Student: What is the target, and where does the binder sit?

Target sequence: MAPSAEFTKAADDSKKLKQKPNNDELLELYALYKIGNGEDISKVSKPGMFDLTGKAKYNAWQKEVEAGTSAADAQKKYVAKVKELQSKYGSN

Starting binder: SKKEREEKFKKQIRELREKVDKLYGNPKKITPEKVVEYLDIIVPMMMYAVDNGLSDEERKLLNELIDAYQKLAKKAKRVLEERKKNQ

Here is the predicted structure of the unmutated complex.
């Protein structure tokens, strides 16, 4: 499934926030982005032994995959989350 | 209660932060097992934050713990690599 126009715009907008989101907000965005973009978690290497950020990202993505979130639903959730963050932090 | 859960979570963060800082300051005691042990506690804390949301104070403490851990992990890589070269 091709990404929606709203999803593509939201991905661009997430890079234009006036403040960096918190770690938990970034993990949520990351998981939704990977699924919304149709990426296959089985094809990526597991993170390194001491890589906290990498393990947290992988676990967030894996949890969303296990929840059964479709690419279409992930795109919608991603768009909604970016809009929430724009309201919270402001956009450039 | 929500207040009790929050205070318990903050206590857990503070206790682990103390261990991270202590290990950071005592490089002779750094082992791969200890560094992984702390990571394996922090990752579930981060997942809890994604699933439940945190108060501003909880979030601040967790972010500070994450930052402290990342400094420890960077130091641990250097220390363990140096020990490997000297064997």
């Amino acid at each position: 499934m091709a990404p929606s126009a709203e999803f593509t715009k939201a991905a661009d907008d997430s890079k234009k926030l006036k403040q960096k989101p918190n770690n938990d907000e970034l993990l949520e965005l990351y998981a939704l982005y990977k699924i919304g973009n149709g990426e296959d978690i089985s094809k990526v290497s597991k993170p390194g032994m001491f890589d906290l950020t990498g393990k947290a990202k992988y676990n967030a993505w894996q949890k969303e995959v296990e929840a059964g979130t479709s690419a279409a639903d992930a795109q919608k959730k991603y768009v909604a989350k970016v809009k929430e963050l724009q309201s919270k932090y402001g956009s450039n | 209660s929500k207040k009790e859960r929050e205070e318990k979570f903050k206590k857990q963060i503070r206790e682990l932060r103390e261990k991270v800082d202590k290990l950071y300051g005592n490089p002779k005691k750094i082992t791969p097992e200890k560094v992984v042990e702390y990571l394996d506690i922090i990752v579930p804390m981060m997942m809890y934050a994604v699933d439940n949301g945190l108060s501003d104070e909880e979030r601040k403490l967790l972010n500070e713990l994450i930052d402290a851990y990342q400094k420890l992990a960077k130091k641990a890589k250097r220390v363990l690599e140096e020990r490997k070269k000297n064997q």

Tutor: It is an ACB domain-containing protein from Dothideomycetes. Its site runs from N22 to E28 and from M49 to K63, mixing hydrophobic L27, F50 and L52 with charged D24, K55 and K63. The 87-residue minibinder faces it with helices 2 and 3. All structures and outcomes here are model predictions, and experiments might show something different. Mutations are in the binder, and each design is compared with the reference, the best so far.

Student: What does L39G/I42V do? L39 rests against the target's F50, L52 and K55, and I42 against L52.

Tutor: It outperforms the start in silico and becomes the reference. V42 keeps target L52, G39 only grazes it, and binder D40 gains a salt bridge with target K55. Less bulk may let those charges meet, though neither mutation is tested alone.

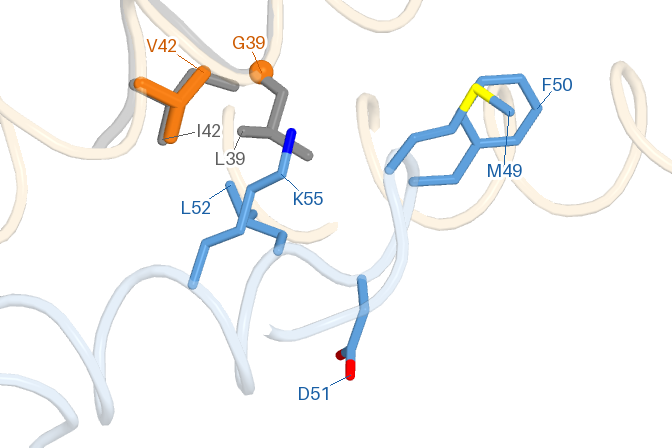
L39G/I42V near target F50, L52 and K55, with old side chains gray, new ones orange and target residues blue. In every panel, a dashed line is a polar contact in that particular model; the text follows the consensus of the predictions, so the two can differ.

Student: And A49G/K77E? A49 touches target D24, and K77 target F50.

Tutor: This underperforms in silico. E77 still meets F50, but G49 almost loses D24. Glycine removes a methyl group and tends to loosen helices, which could explain it.

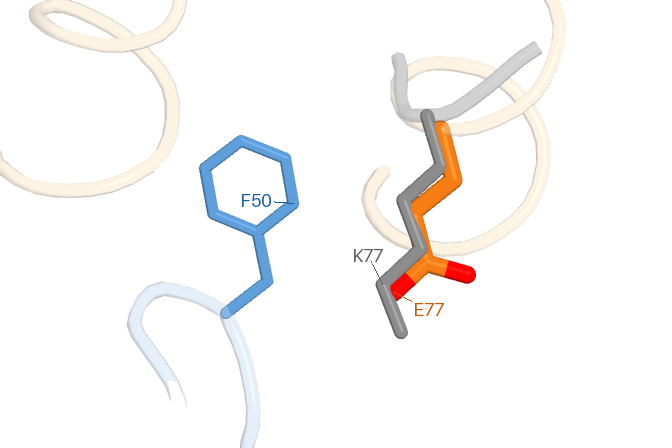
K77E beside target F50.

Student: In R59Y/K77A, R59 touches target N22 and forms a salt bridge with D24, while K77 lies against F50.

Tutor: The pair underperforms by a wide margin in silico. Y59 reaches both target residues and hydrogen-bonds to D24, but has no positive charge, and A77 hardly reaches F50. Either loss could matter.

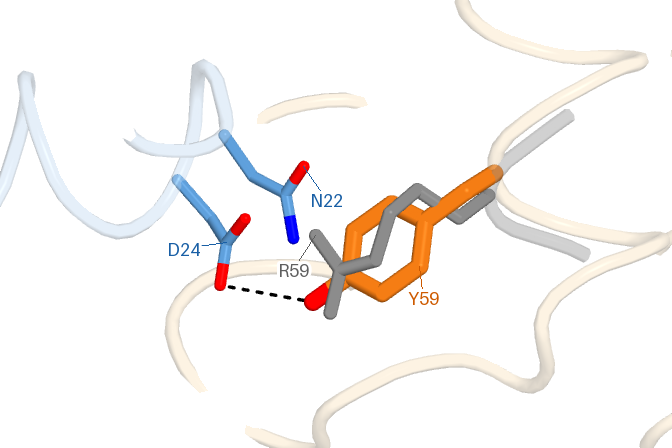
R59Y beside target N22 and D24.

Student: What about D40E/I66T? D40 pairs with target K55, and I66 leans on target L52.

Tutor: In silico it underperforms badly. E40 has no lasting target contact despite keeping the charge, so length seems to matter. T66 still touches L52 but offers less hydrophobic surface, and a new contact between binder A73 and target F50 does not compensate.

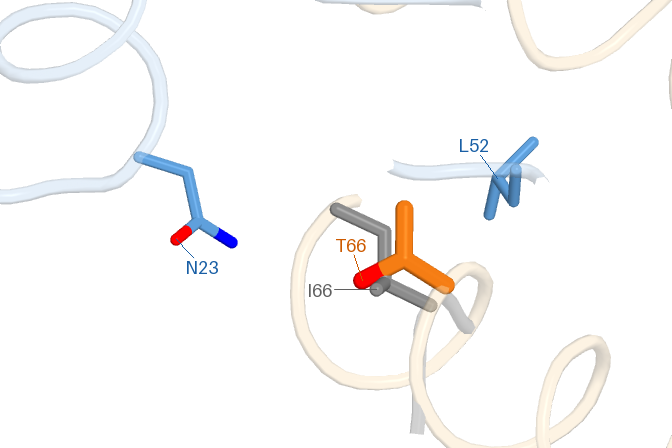
I66T near target N23 and L52.

Student: R59N/I66H changes the partners of target N22, D24 and L52. How does it fare?

Tutor: It heavily underperforms in silico. The binder cannot be placed reliably, so there are no new contacts to read. Losing both a positive charge and an aliphatic side chain is a plausible cause.

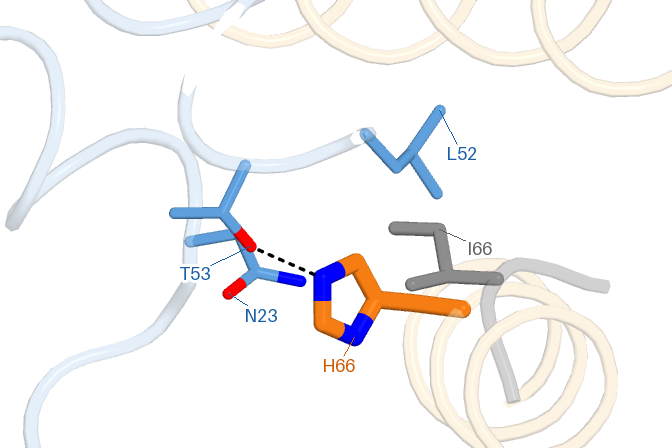
I66H near target N23, L52 and T53.

Student: Take V43Y/D51Q. V43 meets target K55 and N59, and binder D51 forms a salt bridge with target K63.

Tutor: That greatly underperforms in silico, and the complex is uncertain. Tyrosine may be too large for the space against the target helix, while glutamine gives up the charge facing K63.

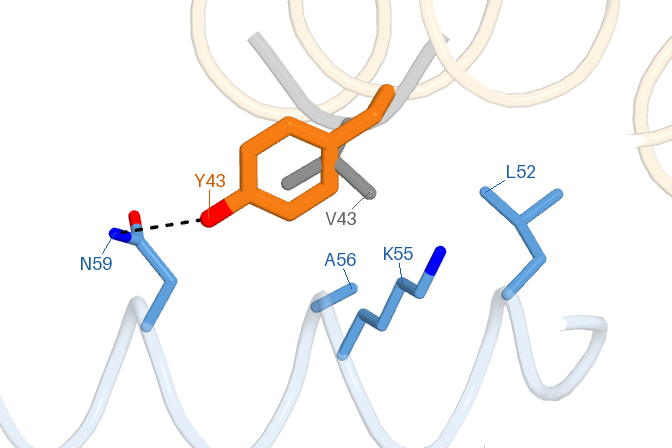
V43Y near target L52, K55, A56 and N59.

Student: How about V35E/R59M? V35 touches target F50, and R59 target N22 and D24.

Tutor: It underperforms severely in silico, with no dependable binding arrangement. I would infer that a carboxylate suits this spot beside F50 poorly, or that neutral methionine cannot stand in for arginine at D24.

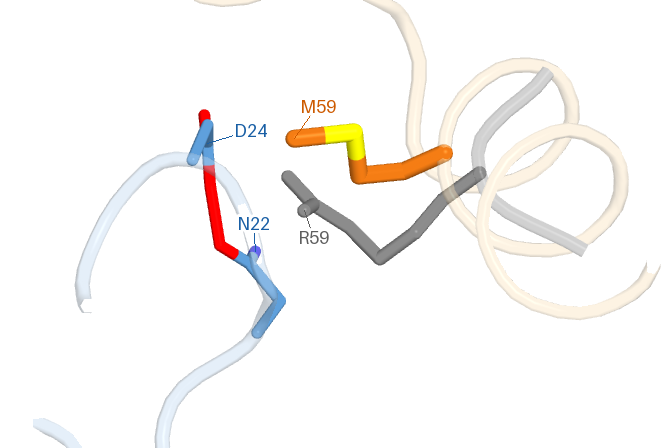
R59M near target N22 and D24.

Student: In G39M/I66N, G39 only brushes target L52, while I66 rests on it.

Tutor: The design underperforms the reference by far in silico. M39 reaches target F50, L52 and K55, as the original leucine does, and N66 stays on L52. Added contacts need not help: bulk at 39 may be unwelcome, or the polar amide may suit leucine poorly.

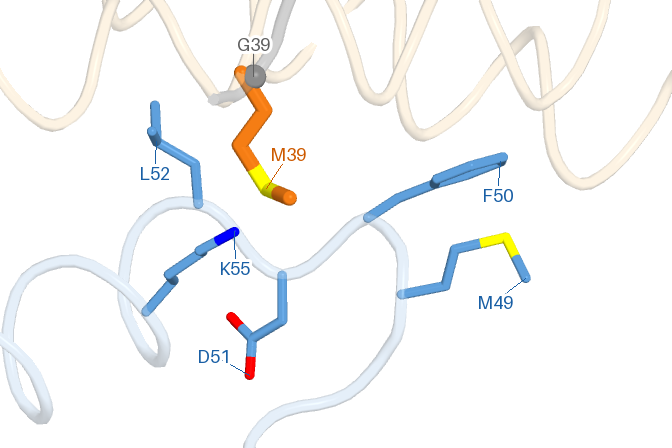
G39M near target F50, L52 and K55.

Student: What happens with M47F/K77Q? M47 lies against target N59 and A60, and K77 against F50.

Tutor: It markedly underperforms in silico, leaving the binder's position unresolved. A rigid ring might fit poorly where methionine can bend, but no contacts are available to confirm that.

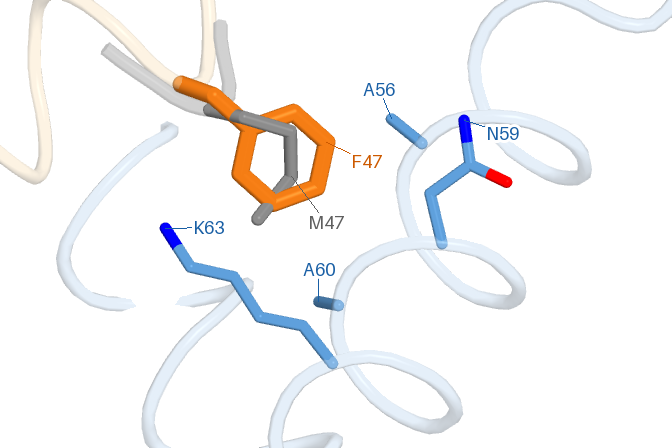
M47F near target A56, N59, A60 and K63.

Student: And V50L/R59K? V50 touches target D24 and L27, and R59 target N22 and D24.

Tutor: This one underperforms in silico. L50 extends to target E28 and A60, but K59 loses the D24 salt bridge and sits near the target's positive K88. Binder M46 trades target L27 for N23, and V43 loses target N59. Positive charge alone apparently does not replace arginine, though the larger leucine may also disturb the fit.

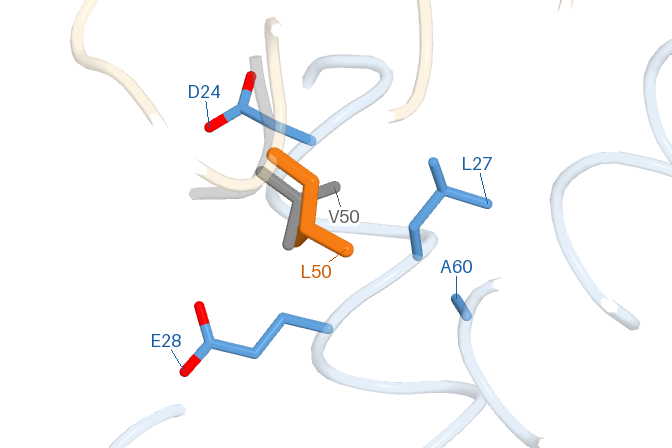
V50L near target D24, L27, E28 and A60.

Student: V35L/D40I alters a contact with target F50 and the partner of target K55. What follows?

Tutor: It underperforms substantially in silico. L35 keeps F50, but binder V36 loses it, and I40 makes no stable target contact. The missing salt bridge probably contributes.

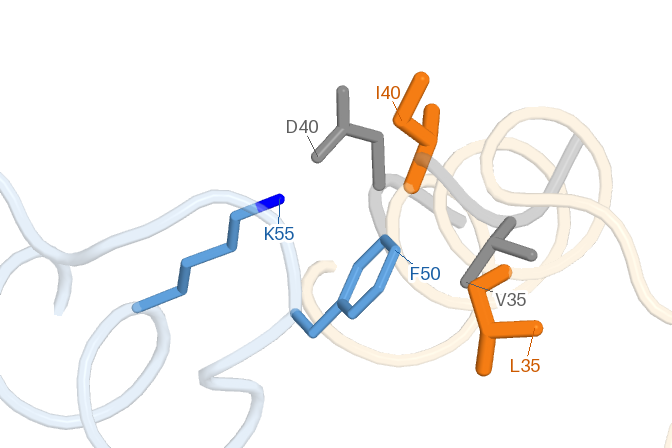
V35L/D40I near target F50 and K55.

Student: What of D40R/L80M? D40 pairs with target K55, and L80 touches target F50.

Tutor: In silico the pair underperforms sharply. Neither new residue holds a target contact, although binder A73 picks up F50. Arginine would be expected to repel K55, and flexible methionine may settle against the ring less readily than leucine.

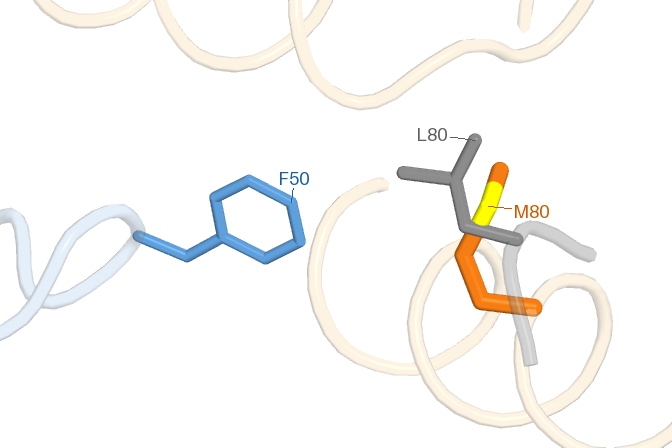
L80M near target F50.

Student: Consider V50K/I66K. V50 meets target D24 and L27, and I66 target L52.

Tutor: It underperforms by a large margin in silico. K50 touches target D24 and E28 without a salt bridge, and K66 stays on L52. Binder A73 gains target F50, but K50 and M46 both lose target L27, and Q70 loses its hydrogen bond to target T53. Charges seem poorly suited to covering these leucines.

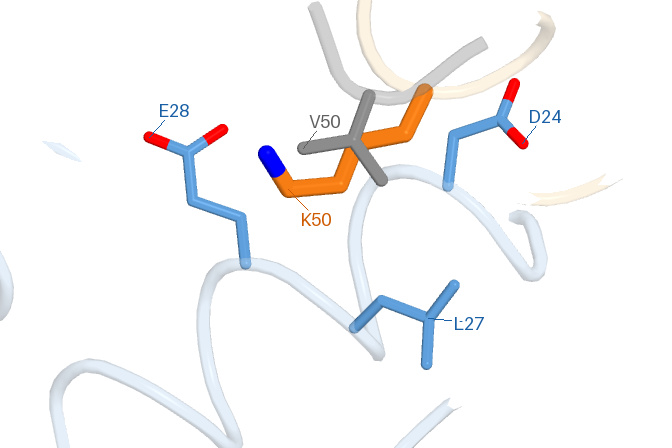
V50K near target D24, L27 and E28.

Student: How does V35L/V36Q do? Both valines touch target F50, and V36 also touches M49.

Tutor: It underperforms in silico. L35 retains F50, while Q36 keeps only M49. Position 36 loses F50 in both designs containing V35L, so the larger neighbor may be responsible as much as the polar glutamine.

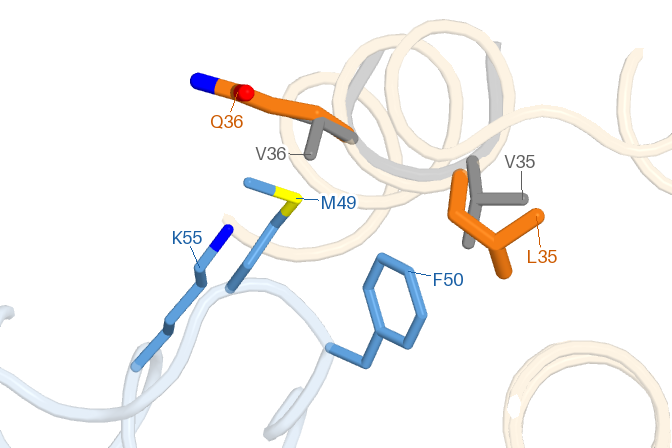
V35L/V36Q near target M49, F50 and K55.

Student: What about M47Q/K77E? M47 sits against target N59 and A60, and K77 against F50.

Tutor: This strongly outperforms in silico and becomes the reference, retaining L39G/I42V. Q47 hydrogen-bonds to target N59 and touches K63, E77 keeps F50, and binder V43 gains target A56. An amide plausibly suits this polar patch better than methionine. K77E also appears in a losing design, which hints at Q47, but neither mutation is isolated.

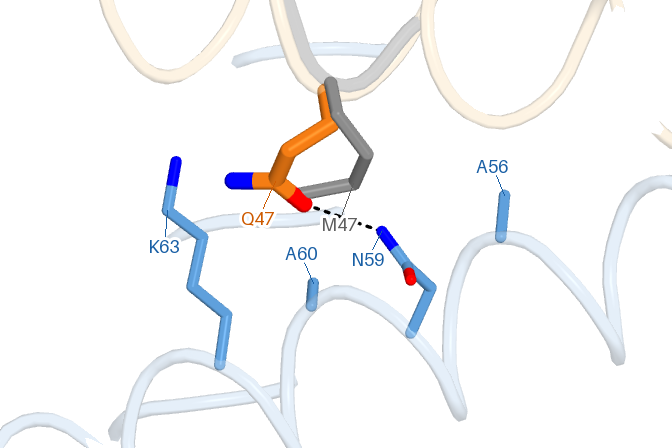
M47Q near target A56, N59, A60 and K63.

Student: From there, what does A73K/E77D do? A73 skims target F50, and E77 rests against it.

Tutor: It greatly underperforms the new reference in silico. K73 reaches F50, but the shorter D77 scarcely does. Binder V43 loses target A56, and Q70 its hydrogen bond to T53, suggesting that the mutations shift the wider interface.

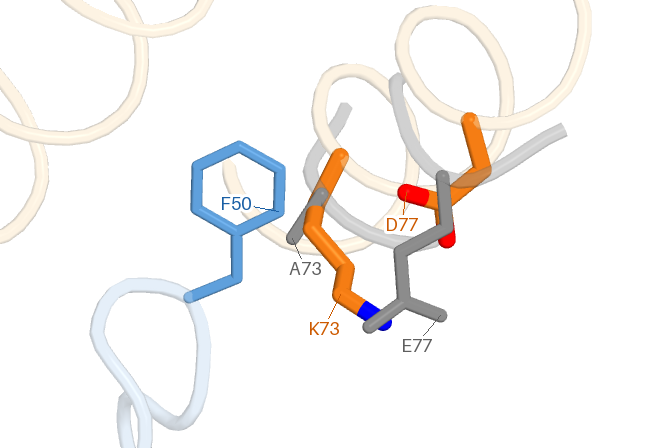
A73K/E77D beside target F50.

Student: In A49V/Y69H, A49 touches target D24, and Y69 target L52.

Tutor: In silico, that underperforms heavily. Both contacts persist, and binder A73 and A76 gain target F50, but V43 loses target A56 and N59, and M46 loses L27. Extra bulk at 49 or a smaller ring at 69 may tilt helix 2 away.

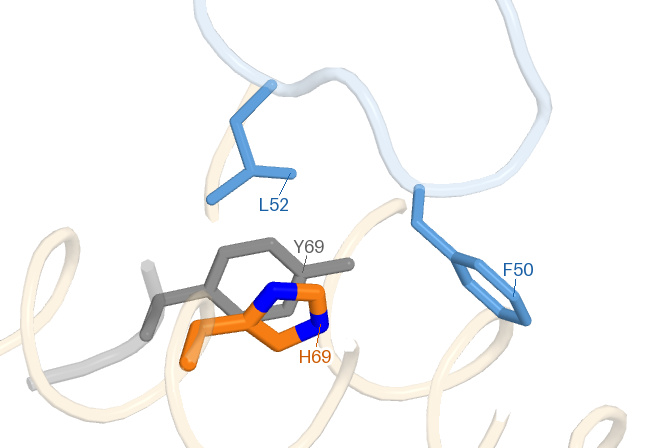
Y69H near target F50 and L52.

Student: And Q47E/D51F? Q47 hydrogen-bonds to target N59 and touches K63, which pairs with binder D51.

Tutor: The result underperforms considerably in silico. E47 keeps the hydrogen bond and takes over the salt bridge, while F51 lies against K63. Binder V50 gains target E28, but V43 loses target A56 and N59. Relocating the charge and adding a ring may compromise the close fit nearby.

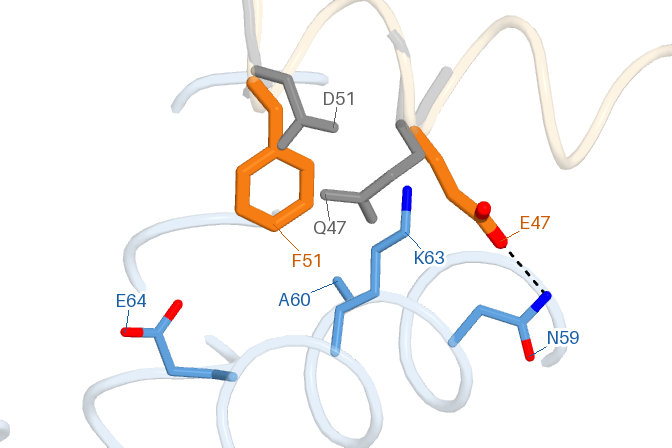
Q47E/D51F near target N59, A60, K63 and E64.

Student: What about V43Y/R59H? V43 meets target K55, A56 and N59, and R59 target N22 and D24.

Tutor: It underperforms drastically in silico, with no trustworthy placement. Both designs containing V43Y behave this way, consistent with crowding, but each also removes a salt-bridging residue.

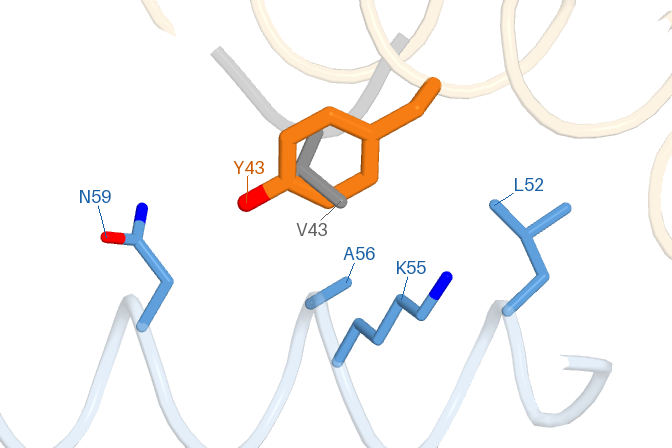
V43Y near target L52, K55, A56 and N59.

Student: Which design is best overall?

Tutor: L39G/I42V/M47Q/K77E, which far outperforms the start in silico and has a confidently predicted interface.

Final binder: SKKEREEKFKKQIRELREKVDKLYGNPKKITPEKVVEYGDIVVPMMQYAVDNGLSDEERKLLNELIDAYQKLAKKAERVLEERKKNQ

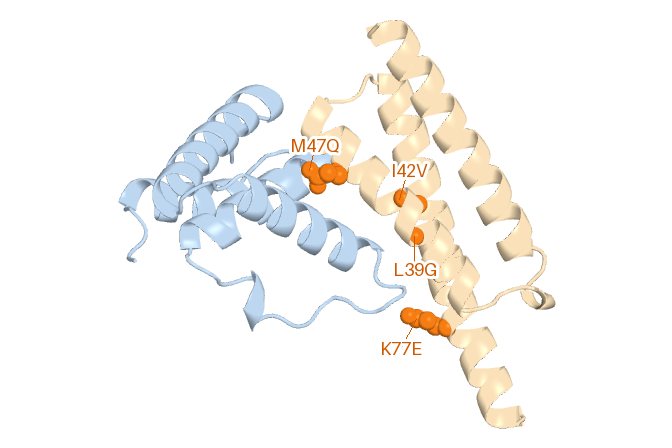
The final complex, with the target pale blue, the binder pale orange and side chains that differ from the start as orange spheres.

Student: So what does this target want from a binder?

Tutor: The predictions favor hydrophobic cover for its exposed nonpolar residues. Binder P32, V35, V36 and L80 surround target F50, joined by the long side chain of E77. Binder V42, M46, I66 and Y69 cover target L52, while M46 and V50 cover L27. Small residues are favored at binder positions 39, 43 and 49: glycine, valine and alanine, respectively.

Around these, the predictions favor polar partners of suitable reach: binder D40 for target K55, D51 for K63, R59 for D24, Q47 for N59 and Q70 for T53. They argue against replacing the salt-bridging residues, even with the same charge at 40 or 59, against polar side chains at 66, and against aromatic rings at 43 or 47. Since the mutations come in pairs, each single-position preference remains an inference.